Biochemist: Let's open on the surface to be covered. The target is the CRISPR type III-B/RAMP module-associated protein Cmr5, from Chloroflexota, a small helical subunit of an RNA-guided defence complex. The binder, an 89-residue minibinder, lies across several of its helices and a neighbouring loop.
Target sequence: MNPEQNLDYLAAKHAQKTVEAGLDENLITKTLGVLQENGVYACFLYLMANNSSTAVDQILDMLKEKAFGFNPPPRTDTDATDTDALEFATYITADLQRLLLAKECLEQMLIYARYGAKAADKQ
Starting binder sequence: QNGYFYLFYLMQRNQNFSDKKWKESLREVADAMEFLSGGKIKIEIKDSDSVEEIKEKIIREYKEYVKKYGVDKSIERNAMLILYRARNQ

Co-folded model of the target and the binder:
Amino acid sequence: MNPEQNLDYLAAKHAQKTVEAGLDENLITKTLGVLQENGVYACFLYLMANNSSTAVDQILDMLKEKAFGFNPPPRTDTDATDTDALEFATYITADLQRLLLAKECLEQMLIYARYGAKAADKQ
Amino acid sequence: QNGYFYLFYLMQRNQNFSDKKWKESLREVADAMEFLSGGKIKIEIKDSDSVEEIKEKIIREYKEYVKKYGVDKSIERNAMLILYRARNQ
């Protein structure tokens, strides 16, 4: 299996990038809780409401990996980054297979990132 | 979360594939399962196997694996990815 097609590799890769981008353990833990209780779309809303653009960008970076094969339609009238994220979240949630795949991989990314953020604090 | 129920659900969900598309995708799933299990799962697919026979082999071998080792989220996620990507091919 090619590493770039392995979701465990991709989740770990993007978890590391998330920690390197400076997300702290507390935000990661809260985001994971929202994902688990309310799902993917709620996760985007939560982060945007908290002005956590770095976290939104890291999630989008992972979910836009070529390996997923997600092909969202191009935006025609774009005004803000938040609008881009919500349109992507809508695309993901409109198909049950996309939703399940995104939820599972995002959950794994956040679990790894939480451990990575904790380990980074020790160094 | 229901481990091997996701795998079973996804196999039913992709019923719109041609038999050729199913066989190619299921061979890829079986290969990924063998790799990710470190060879603990081995699924022999013959050219004469039907789509349903291949699905049954995959489900049977994963159930036996779960019995010994528990649910393997890595196997389930990557099988899910393979079947999703097949829709775009």
């Amino acid at each position: 299996m090619n590493p770039e097609q392995n979701l465990d590799y991709l989740a770990a890769k993007h978890a590391q990038k998330t920690v390197e981008a400076g997300l702290d353990e507390n935000l990661i833990t809260k985001t994971l809780g929202v994902l688990q209780e309310n799902g993917v779309y709620a996760c985007f809303l939560y982060l945007m409401a908290n002005n956590s653009s770095t976290a939104v960008d890291q999630i989008l970076d992972m979910l836009k990996e070529k390996a997923f094969g997600f092909n969202p339609p191009p935006r025609t009238d774009t005004d803000a980054t938040d609008t881009d994220a919500l349109e992507f979240a809508t695309y993901i949630t409109a198909d049950l297979q996309r939703l399940l795949l995104a939820k599972e991989c995002l959950e794994q990314m956040l679990i790894y990132a939480r451990y990575g953020a904790k380990a980074a604090d020790k160094q | 979360q229901n481990g091997y129920f996701y795998l079973f659900y996804l196999m039913q969900r992709n019923q719109n594939f041609s038999d050729k598309k199913w066989k190619e995708s299921l061979r890829e799933v079986a290969d990924a399962m063998e790799f990710l299990s470190g060879g603990k799962i081995k699924i022999e697919i013959k050219d004469s196997d039907s789509v349903e026979e291949i699905k049954e082999k995959i489900i049977r071998e994963y159930k036996e694996y779960v019995k010994k080792y528990g649910v393997d989220k890595s196997i389930e996620r990557n099988a899910m990815l393979i079947l999703y990507r097949a829709r775009n091919q």
What does this surface offer?

Structural biologist: A mixture. The target's Leu7, Phe68, Leu100 and Leu101 are greasy, Asp8, Asp95 and Glu104 are acidic, and Gln97 and Arg98 add polar and positive character. The binder's helix 4 does most of the work: Arg77 pairs with Asp8 and Glu104, Arg87 pairs with Asp95, and Tyr84 lies over Phe70, Gln97, Arg98 and Leu101. Helix 1 adds Tyr9 and Leu10, and helix 2 rests Phe35 and Leu36 on Met1. All of this, structures and effects alike, is a model's likely but unverified prediction, not a measurement.

Biochemist: The starting design is the first incumbent. Take p.Arg77Ser, p.Met80Gln and p.Arg85Tyr together on helix 4. Is that likely to be harmful to binding?

Structural biologist: Yes, very harmful by prediction, so the incumbent stays. Arg77 holds the target's Asp8 and Glu104, Met80 covers Leu100 and Leu101, and Arg85 only grazes the surface. The model can't place the variant reliably, so its new contacts are unknown. Uncharged Ser77 can't form those salt bridges, which may contribute, but the three edits aren't separated.

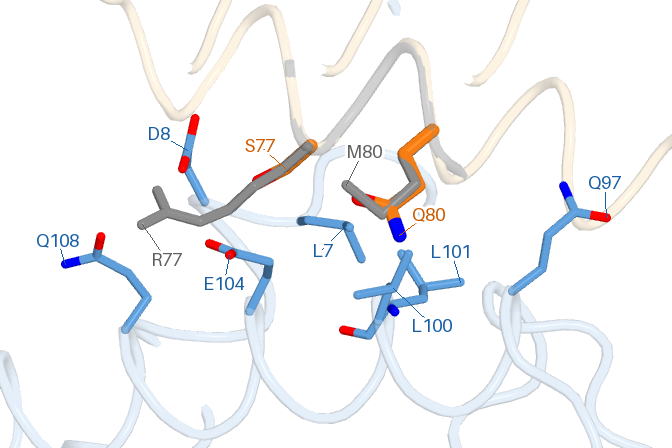
p.Arg77Ser and p.Met80Gln laid onto the earlier design's pose, near the target's Asp8, Leu100, Leu101 and Glu104, with old side chains gray, new ones orange and target residues blue. Only one of the repeated predictions is pictured each time, with dashes for its possible hydrogen bonds; the text counts only contacts that most of the models share.

Biochemist: If p.Arg77Lys were adopted alone, would it be worth keeping?

Structural biologist: Not especially; predicted binding barely changes, and the incumbent stays. Lys77 keeps the salt bridge with the target's Asp8 and touches Leu7, Glu104 and Cys105, but loses the salt bridge with Glu104. Nearby, the binder's Asn78 trades a hydrogen bond with Asn6 for one with Asp8, and Asn88 loses its bond to the backbone of Gly69. Keeping the positive charge probably explains the tolerance.

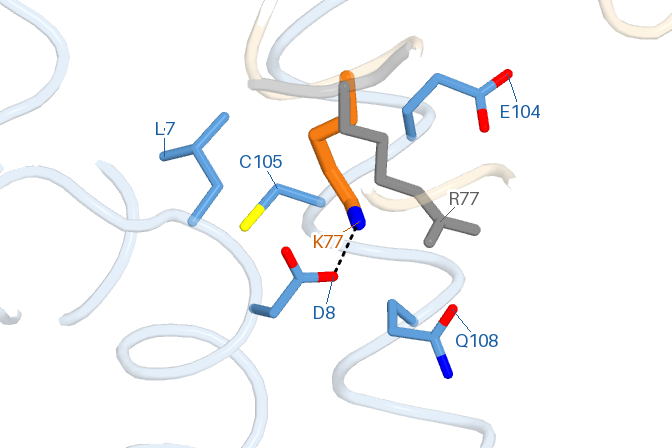
p.Arg77Lys beside the target's Leu7, Asp8, Glu104, Cys105 and Gln108.

Biochemist: Further along helix 4, if p.Arg87Tyr were made, would you call the result a stronger or weaker binder?

Structural biologist: Weaker, the model expects, so the incumbent is unchanged. Arg87 forms a salt bridge with the target's Asp95 and a hydrogen bond with Gln97, despite sitting near the like-charged Arg98. No dependable pose shows what Tyr87 does instead. Tyrosine has no positive charge to offer Asp95, a plausible reason for the decline.

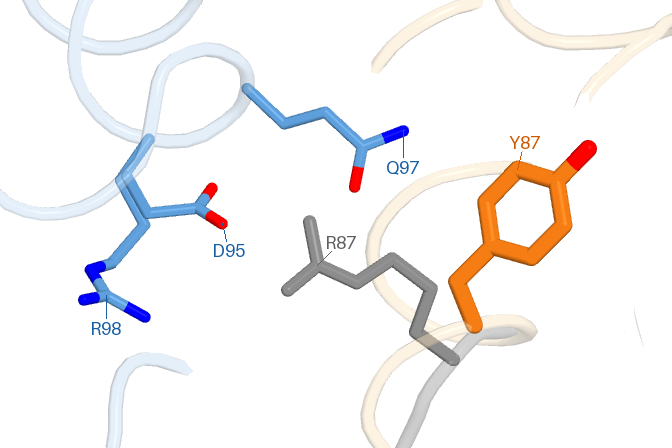
p.Arg87Tyr beside the target's Asp95, Gln97 and Arg98.

Biochemist: Now a pair: p.Arg13Lys in a loop and p.Tyr84His on helix 4. Is binding preserved, improved or reduced?

Structural biologist: Reduced, and by a large predicted margin; the incumbent holds. Arg13 rests on the target's Gln97, while Tyr84 spans Phe70, Gln97, Arg98 and Leu101. The variant's own contacts can't be read with confidence. Histidine's smaller, more polar ring may suit that patch less well, but the pair doesn't show which edit matters more.

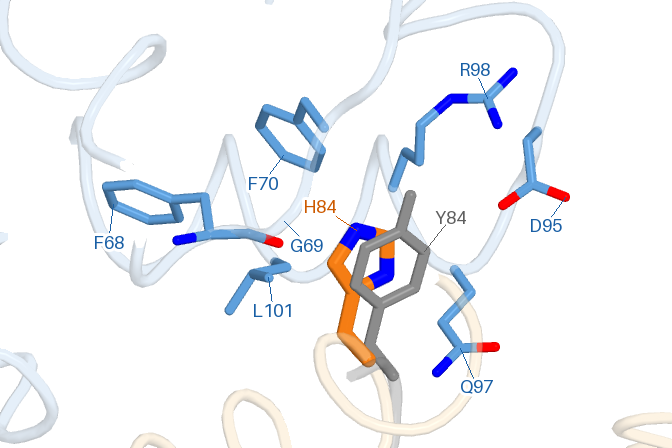
p.Tyr84His near the target's Phe70, Gln97, Arg98 and Leu101.

Biochemist: Could you say whether p.Met80Val, p.Tyr84Arg and p.Arg87Tyr, all on helix 4, make a favourable change?

Structural biologist: Unfavourable, with a large predicted loss, so nothing carries forward. The edits replace Met80 over the target's Leu100 and Leu101, Tyr84 over its mixed patch, and Arg87 at Asp95. The replacements have no trustworthy placement. Arg84 would bring a positive charge towards the target's Arg98, a possible source of repulsion, though the blame can't be divided.

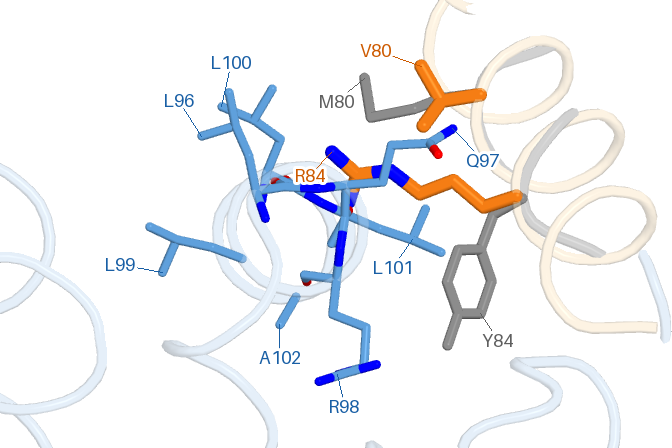
p.Met80Val and p.Tyr84Arg laid onto the earlier design's pose, near the target's Gln97, Arg98, Leu100 and Leu101.

Biochemist: Identify the impact of p.Arg85Ser with p.Arg87Ala, two more helix 4 edits.

Structural biologist: Predicted binding strength drops sharply, and the incumbent remains. Arg85 has only slight contact with the target's Gln5, Ala67 and Phe68; Arg87 has the salt bridge with Asp95. The new side chains can't be located reliably. Alanine can't replace that charge pairing, which probably hurts, but the contribution of Ser85 is unresolved.

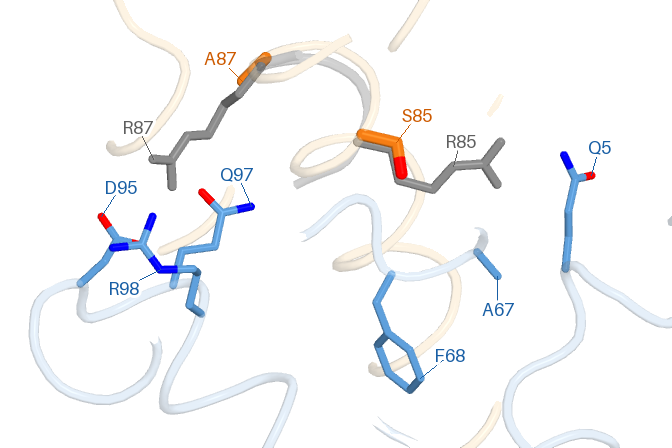
p.Arg85Ser and p.Arg87Ala near the target's Ala67, Phe68, Asp95 and Gln97.

Biochemist: Next, p.Phe35Arg on helix 2, with p.Leu83Ile and p.Arg87Asn on helix 4. Is this likely to be harmful?

Structural biologist: Yes, the prediction is a large loss, and the incumbent stays put. Phe35 rests on the target's Met1, Leu83 makes only marginal contact with Gln97, and Arg87 pairs with Asp95. Again, the variant's pose is too uncertain to interpret. Asn87 is uncharged, so the loss of that pairing may matter, but Arg35 could be equally costly.

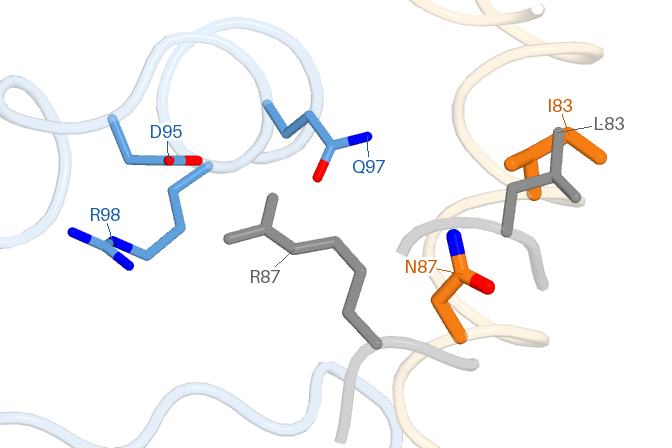
p.Leu83Ile and p.Arg87Asn near the target's Asp95, Gln97 and Arg98.

Biochemist: If p.Arg13Tyr and p.Val71Pro, both in loops, were adopted, would they be worth keeping?

Structural biologist: Not especially; the model sees little change, so they aren't adopted. Arg13 loses its contact with the target's Gln97, and Tyr13 finds no lasting replacement. Position 71 touches nothing before or after. The contacts don't say whether the edits are each harmless or offset one another.

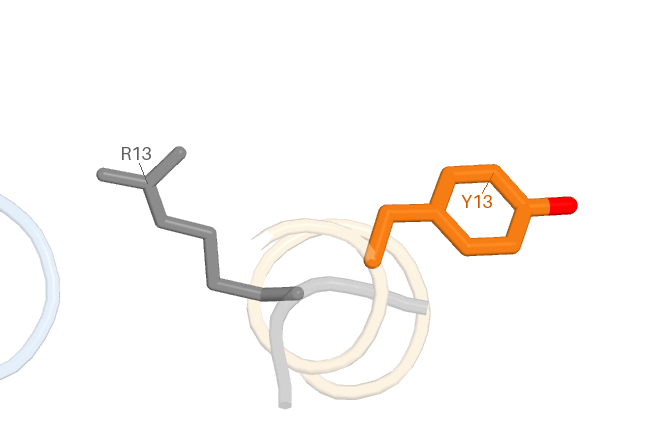
p.Arg13Tyr, with the old binder laid onto the new pose and no target residue close enough to be drawn.

Biochemist: On helix 4, if p.Lys73Ala and p.Tyr84Gln were made, would the binder be stronger or weaker?

Structural biologist: Weaker, by prediction, and the incumbent survives. Lys73 makes a salt bridge with the target's Glu104, and Tyr84 covers Phe70, Gln97, Arg98 and Leu101. There is no reliable view of the replacements. Glutamine lacks tyrosine's aromatic surface, a reasonable suspect, but Ala73 arrives with it.

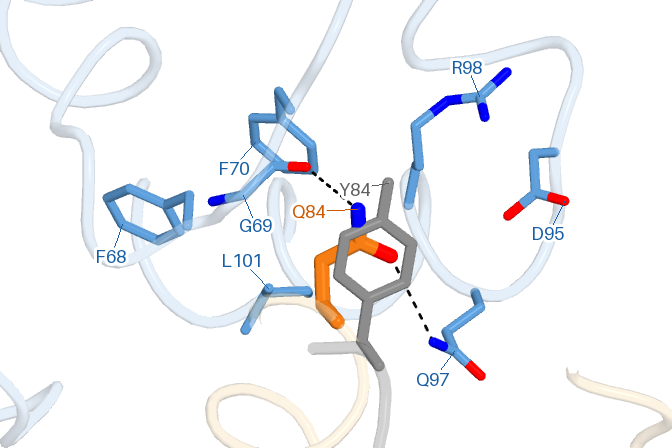
p.Tyr84Gln near the target's Phe70, Gln97, Arg98 and Leu101.

Biochemist: Consider p.Leu10Phe on helix 1 with p.Lys73Arg on helix 4. Is binding preserved, improved or reduced?

Structural biologist: Improved, the model predicts, and this candidate becomes the incumbent. Leu10 touches the target's Gln97; Phe10 touches Gln97 and also Leu100. Arg73 keeps the salt bridge with Glu104, while the binder's Arg87 no longer packs against Gln97. The larger aromatic side chain probably helps by reaching more greasy surface, though the pair is untested separately.

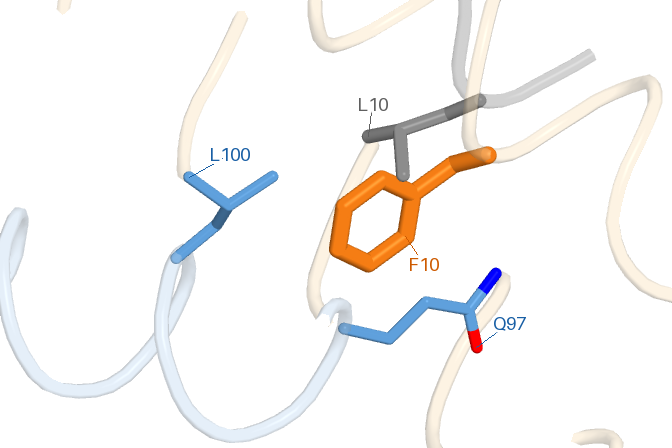
p.Leu10Phe beside the target's Gln97 and Leu100.

Biochemist: On that new background, is p.Arg85Phe alone a favourable change?

Structural biologist: No, it is strongly unfavourable in the prediction, and the incumbent stays. Here Arg85 makes a side-chain hydrogen bond to the backbone of the target's Ala67. Phe85 has no dependable placement. Its side chain can't form a hydrogen bond like that, which likely explains at least part of the loss.

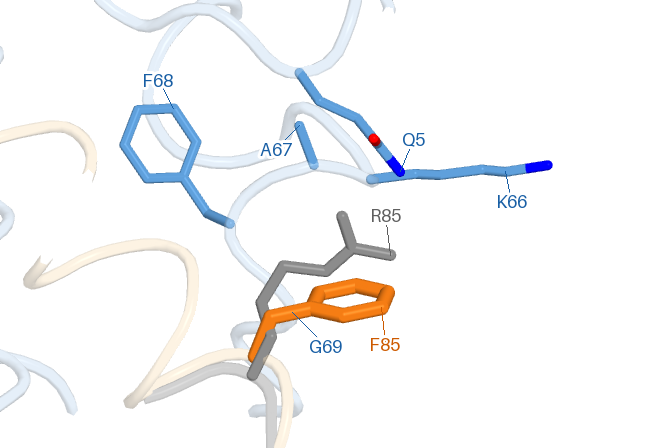
p.Arg85Phe near the target's Gln5, Ala67, Phe68 and Gly69.

Biochemist: Identify the impact of p.Arg13Lys, p.Arg73Lys and p.Tyr84His together.

Structural biologist: Predicted binding strength decreases, so the incumbent is retained. In this background Arg13 pairs with the target's Asp95 and touches Gln97; Lys13 keeps neither contact. Lys73 retains the salt bridge with Glu104, and His84 still covers Phe70, Arg98 and Leu101. The binder's Arg77 gives up Asp8 and Gln108 for Glu104 and Glu107, while Asn78 gains a hydrogen bond with Asp8. With losses and gains mixed, the contacts don't settle the cause.

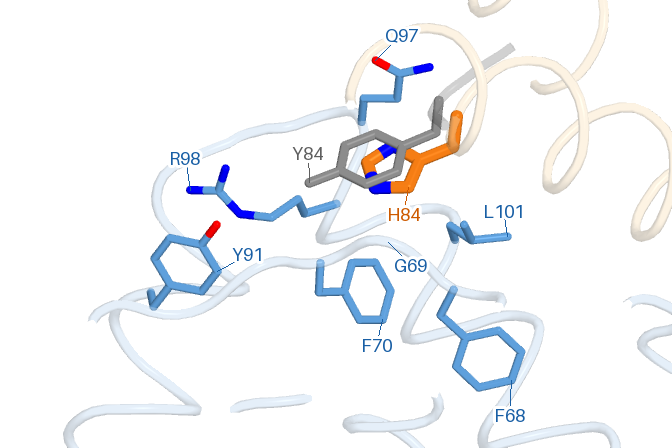
p.Tyr84His near the target's Phe70, Gln97, Arg98 and Leu101.

Biochemist: Near the start of helix 1, is p.Gly3His likely to be harmful?

Structural biologist: No, it is predicted to be beneficial, and it becomes the incumbent. Neither Gly3 nor His3 has a steady contact with the target. Elsewhere on the binder, Phe10 now reaches Leu101, Arg77 pairs with Glu104, and Tyr84 touches Gln97. Any benefit is therefore probably indirect; the contacts don't show how His3 brings it about.

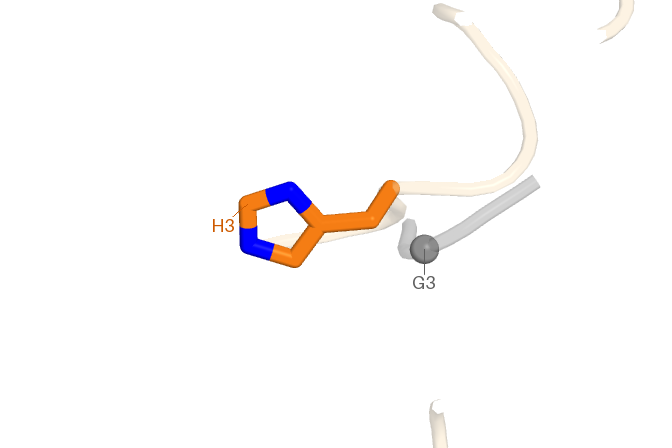
p.Gly3His, with no target residue close enough to be drawn.

Biochemist: If p.Phe10Ser, p.Asn14Tyr and p.Arg73Asn were adopted, would they be worth keeping?

Structural biologist: No, predicted binding declines severely, and the incumbent stands. Ser10 loses Phe10's contacts with the target's Gln97, Leu100 and Leu101. Asn73 loses the salt bridges with Glu104 and Glu107. Tyr14 does settle against Gln97, and the binder's Tyr6 gains a hydrogen bond with Glu104. Small, polar Ser10 is poorly suited to cover leucines, a likely contributor among three edits.

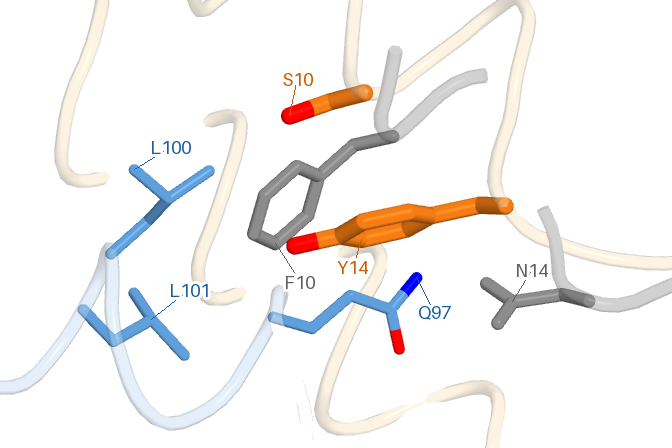
p.Phe10Ser and p.Asn14Tyr near the target's Gln97, Leu100 and Leu101.

Biochemist: With p.Tyr6His and p.Phe10Leu on helix 1 and p.Leu36Ile on helix 2, would you expect a stronger or weaker binder?

Structural biologist: Much weaker in the model, so the incumbent keeps its place. Tyr6 covers the target's Leu100 and Glu104, but His6 only skims them. Leu10 keeps Gln97 and loses both leucines, while Ile36 loses Met1. The binder's Arg13 and Arg77 also lose contacts, with Gln97 and Glu104, although Met80 gains one with Glu104. Reduced aromatic cover on helix 1 may matter, but the edits act together.

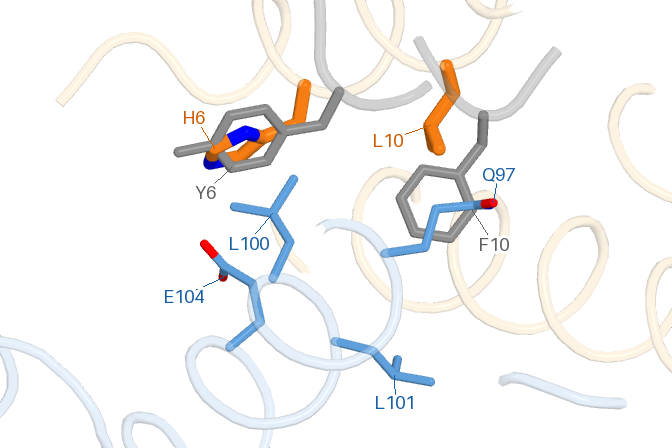
p.Tyr6His and p.Phe10Leu near the target's Gln97, Leu100, Leu101 and Glu104.

Biochemist: Try p.Asn2Tyr on helix 1 with p.Arg73Tyr and p.Leu81Ala on helix 4. Is binding preserved, improved or reduced?

Structural biologist: Improved, by prediction, and the trio enters the incumbent. Tyr2, like Asn2, has no steady target contact. Tyr73 gives up salt bridges with the target's Glu104 and Glu107, and Ala81 keeps Leu7 but loses Phe68 and Leu101. Meanwhile, the binder's Tyr84 gains contact with Gly69 and a hydrogen bond with Arg98. Those gains may help, but the contacts don't fully explain the improvement or assign it to one edit.

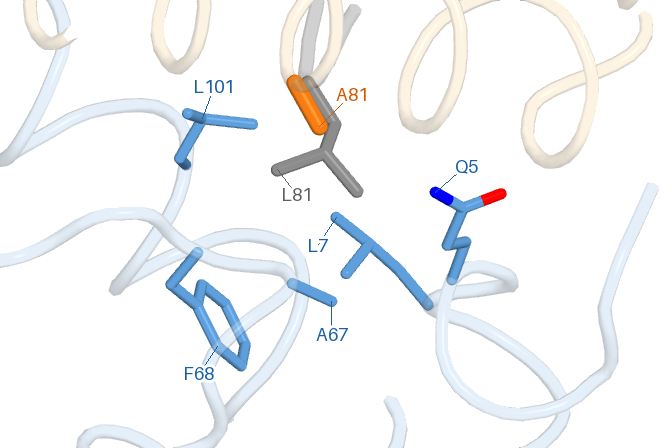
p.Leu81Ala near the target's Leu7, Phe68 and Leu101.

Biochemist: Are p.Phe10Trp on helix 1 and p.Arg13Leu in the loop favourable together?

Structural biologist: No, they are predicted to be highly unfavourable, and the incumbent stays. Trp10 keeps the target's Gln97 and Leu100 but loses Leu101; Leu13 still touches Gln97. The binder's Tyr6 gains a hydrogen bond with Glu104, while Tyr84 loses Gly69 and Arg85 loses its packing on Ala67. Tryptophan may simply be too large here, but Leu13 prevents a clean verdict.

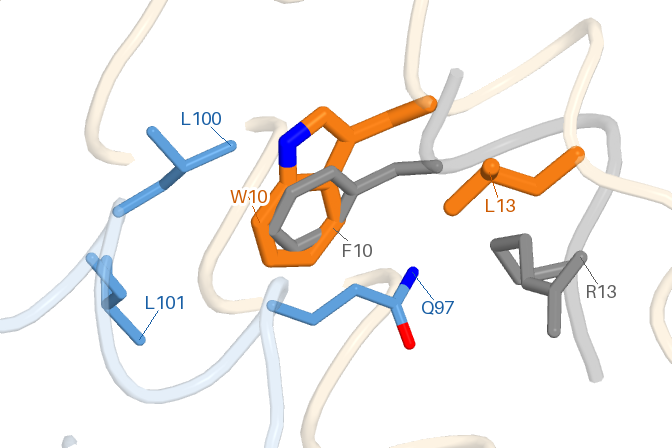
p.Phe10Trp and p.Arg13Leu near the target's Gln97, Leu100 and Leu101.

Biochemist: Identify the impact of p.Ser74His, p.Asn78Phe and p.Asn88Gln, all on helix 4.

Structural biologist: Predicted binding strength falls heavily, and the incumbent is kept. Ser74 hydrogen-bonds with the target's Asp8, Asn78 with Asn6 and the backbone of Leu7, and Asn88 with the backbone of Gly69. The replacements can't be placed confidently. Phe78 has no side-chain polar group to restore Asn78's bonds, a likely cost, though the other edits may add to it.

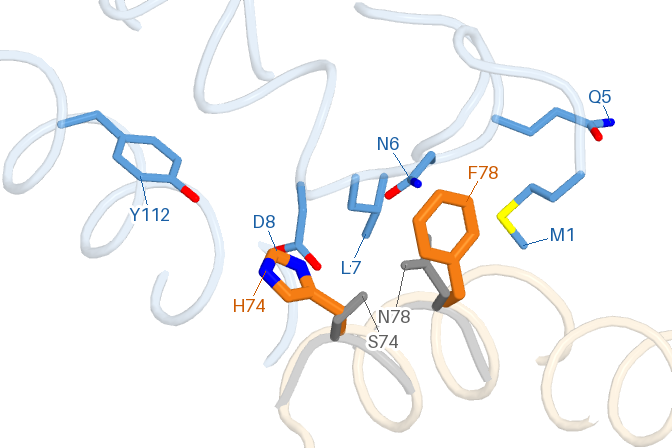
p.Ser74His and p.Asn78Phe laid onto the earlier design's pose, near the target's Met1, Asn6, Leu7 and Asp8.

Biochemist: Which candidate is best overall, then?

Structural biologist: The one that added p.Asn2Tyr, p.Arg73Tyr and p.Leu81Ala to the earlier p.Leu10Phe and p.Gly3His. It is predicted to bind far better than the starting design, with a confidently modelled interface.
Final binder sequence: QYHYFYLFYFMQRNQNFSDKKWKESLREVADAMEFLSGGKIKIEIKDSDSVEEIKEKIIREYKEYVKKYGVDYSIERNAMAILYRARNQ

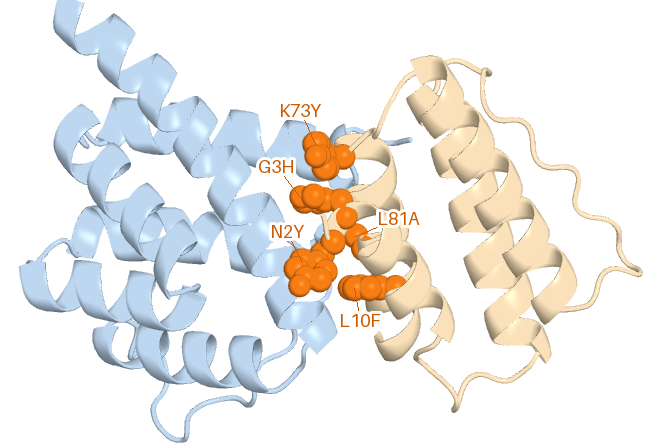
The whole final complex, with the target pale blue, the binder pale orange and the side chains that differ from the start shown as orange spheres.

Biochemist: So what does this target want from a binder?

Structural biologist: The predictions favor positive charge at two places on helix 4. Position 77 accepts Arg or Lys facing Asp8, and position 87 favors Arg facing Asp95. Arg85 also looks worth keeping for its bond to Ala67's backbone, since Phe alone is costly there.

Biochemist: And the greasy and polar positions?

Structural biologist: At 10, Phe over Gln97, Leu100 and Leu101 looks best; candidates with Ser, Leu or Trp there fare worse, always alongside other edits. Tyr84 is the safest choice for its mixed patch, as His, Arg and Gln all appear in weaker candidates, though never alone. Ser74, Asn78 and Asn88 are best left as they are, because changing all three together is costly. Position 73 is more flexible: its salt bridge is dispensable in the best design. Position 81 can shrink to Ala in that same setting.

Biochemist: What should a designer avoid?

Structural biologist: Removing the charge at 77 or 87, putting a positive charge at 84 near the target's Arg98, or judging an edit by direct contacts alone. Gly3His touches nothing, yet is predicted to help.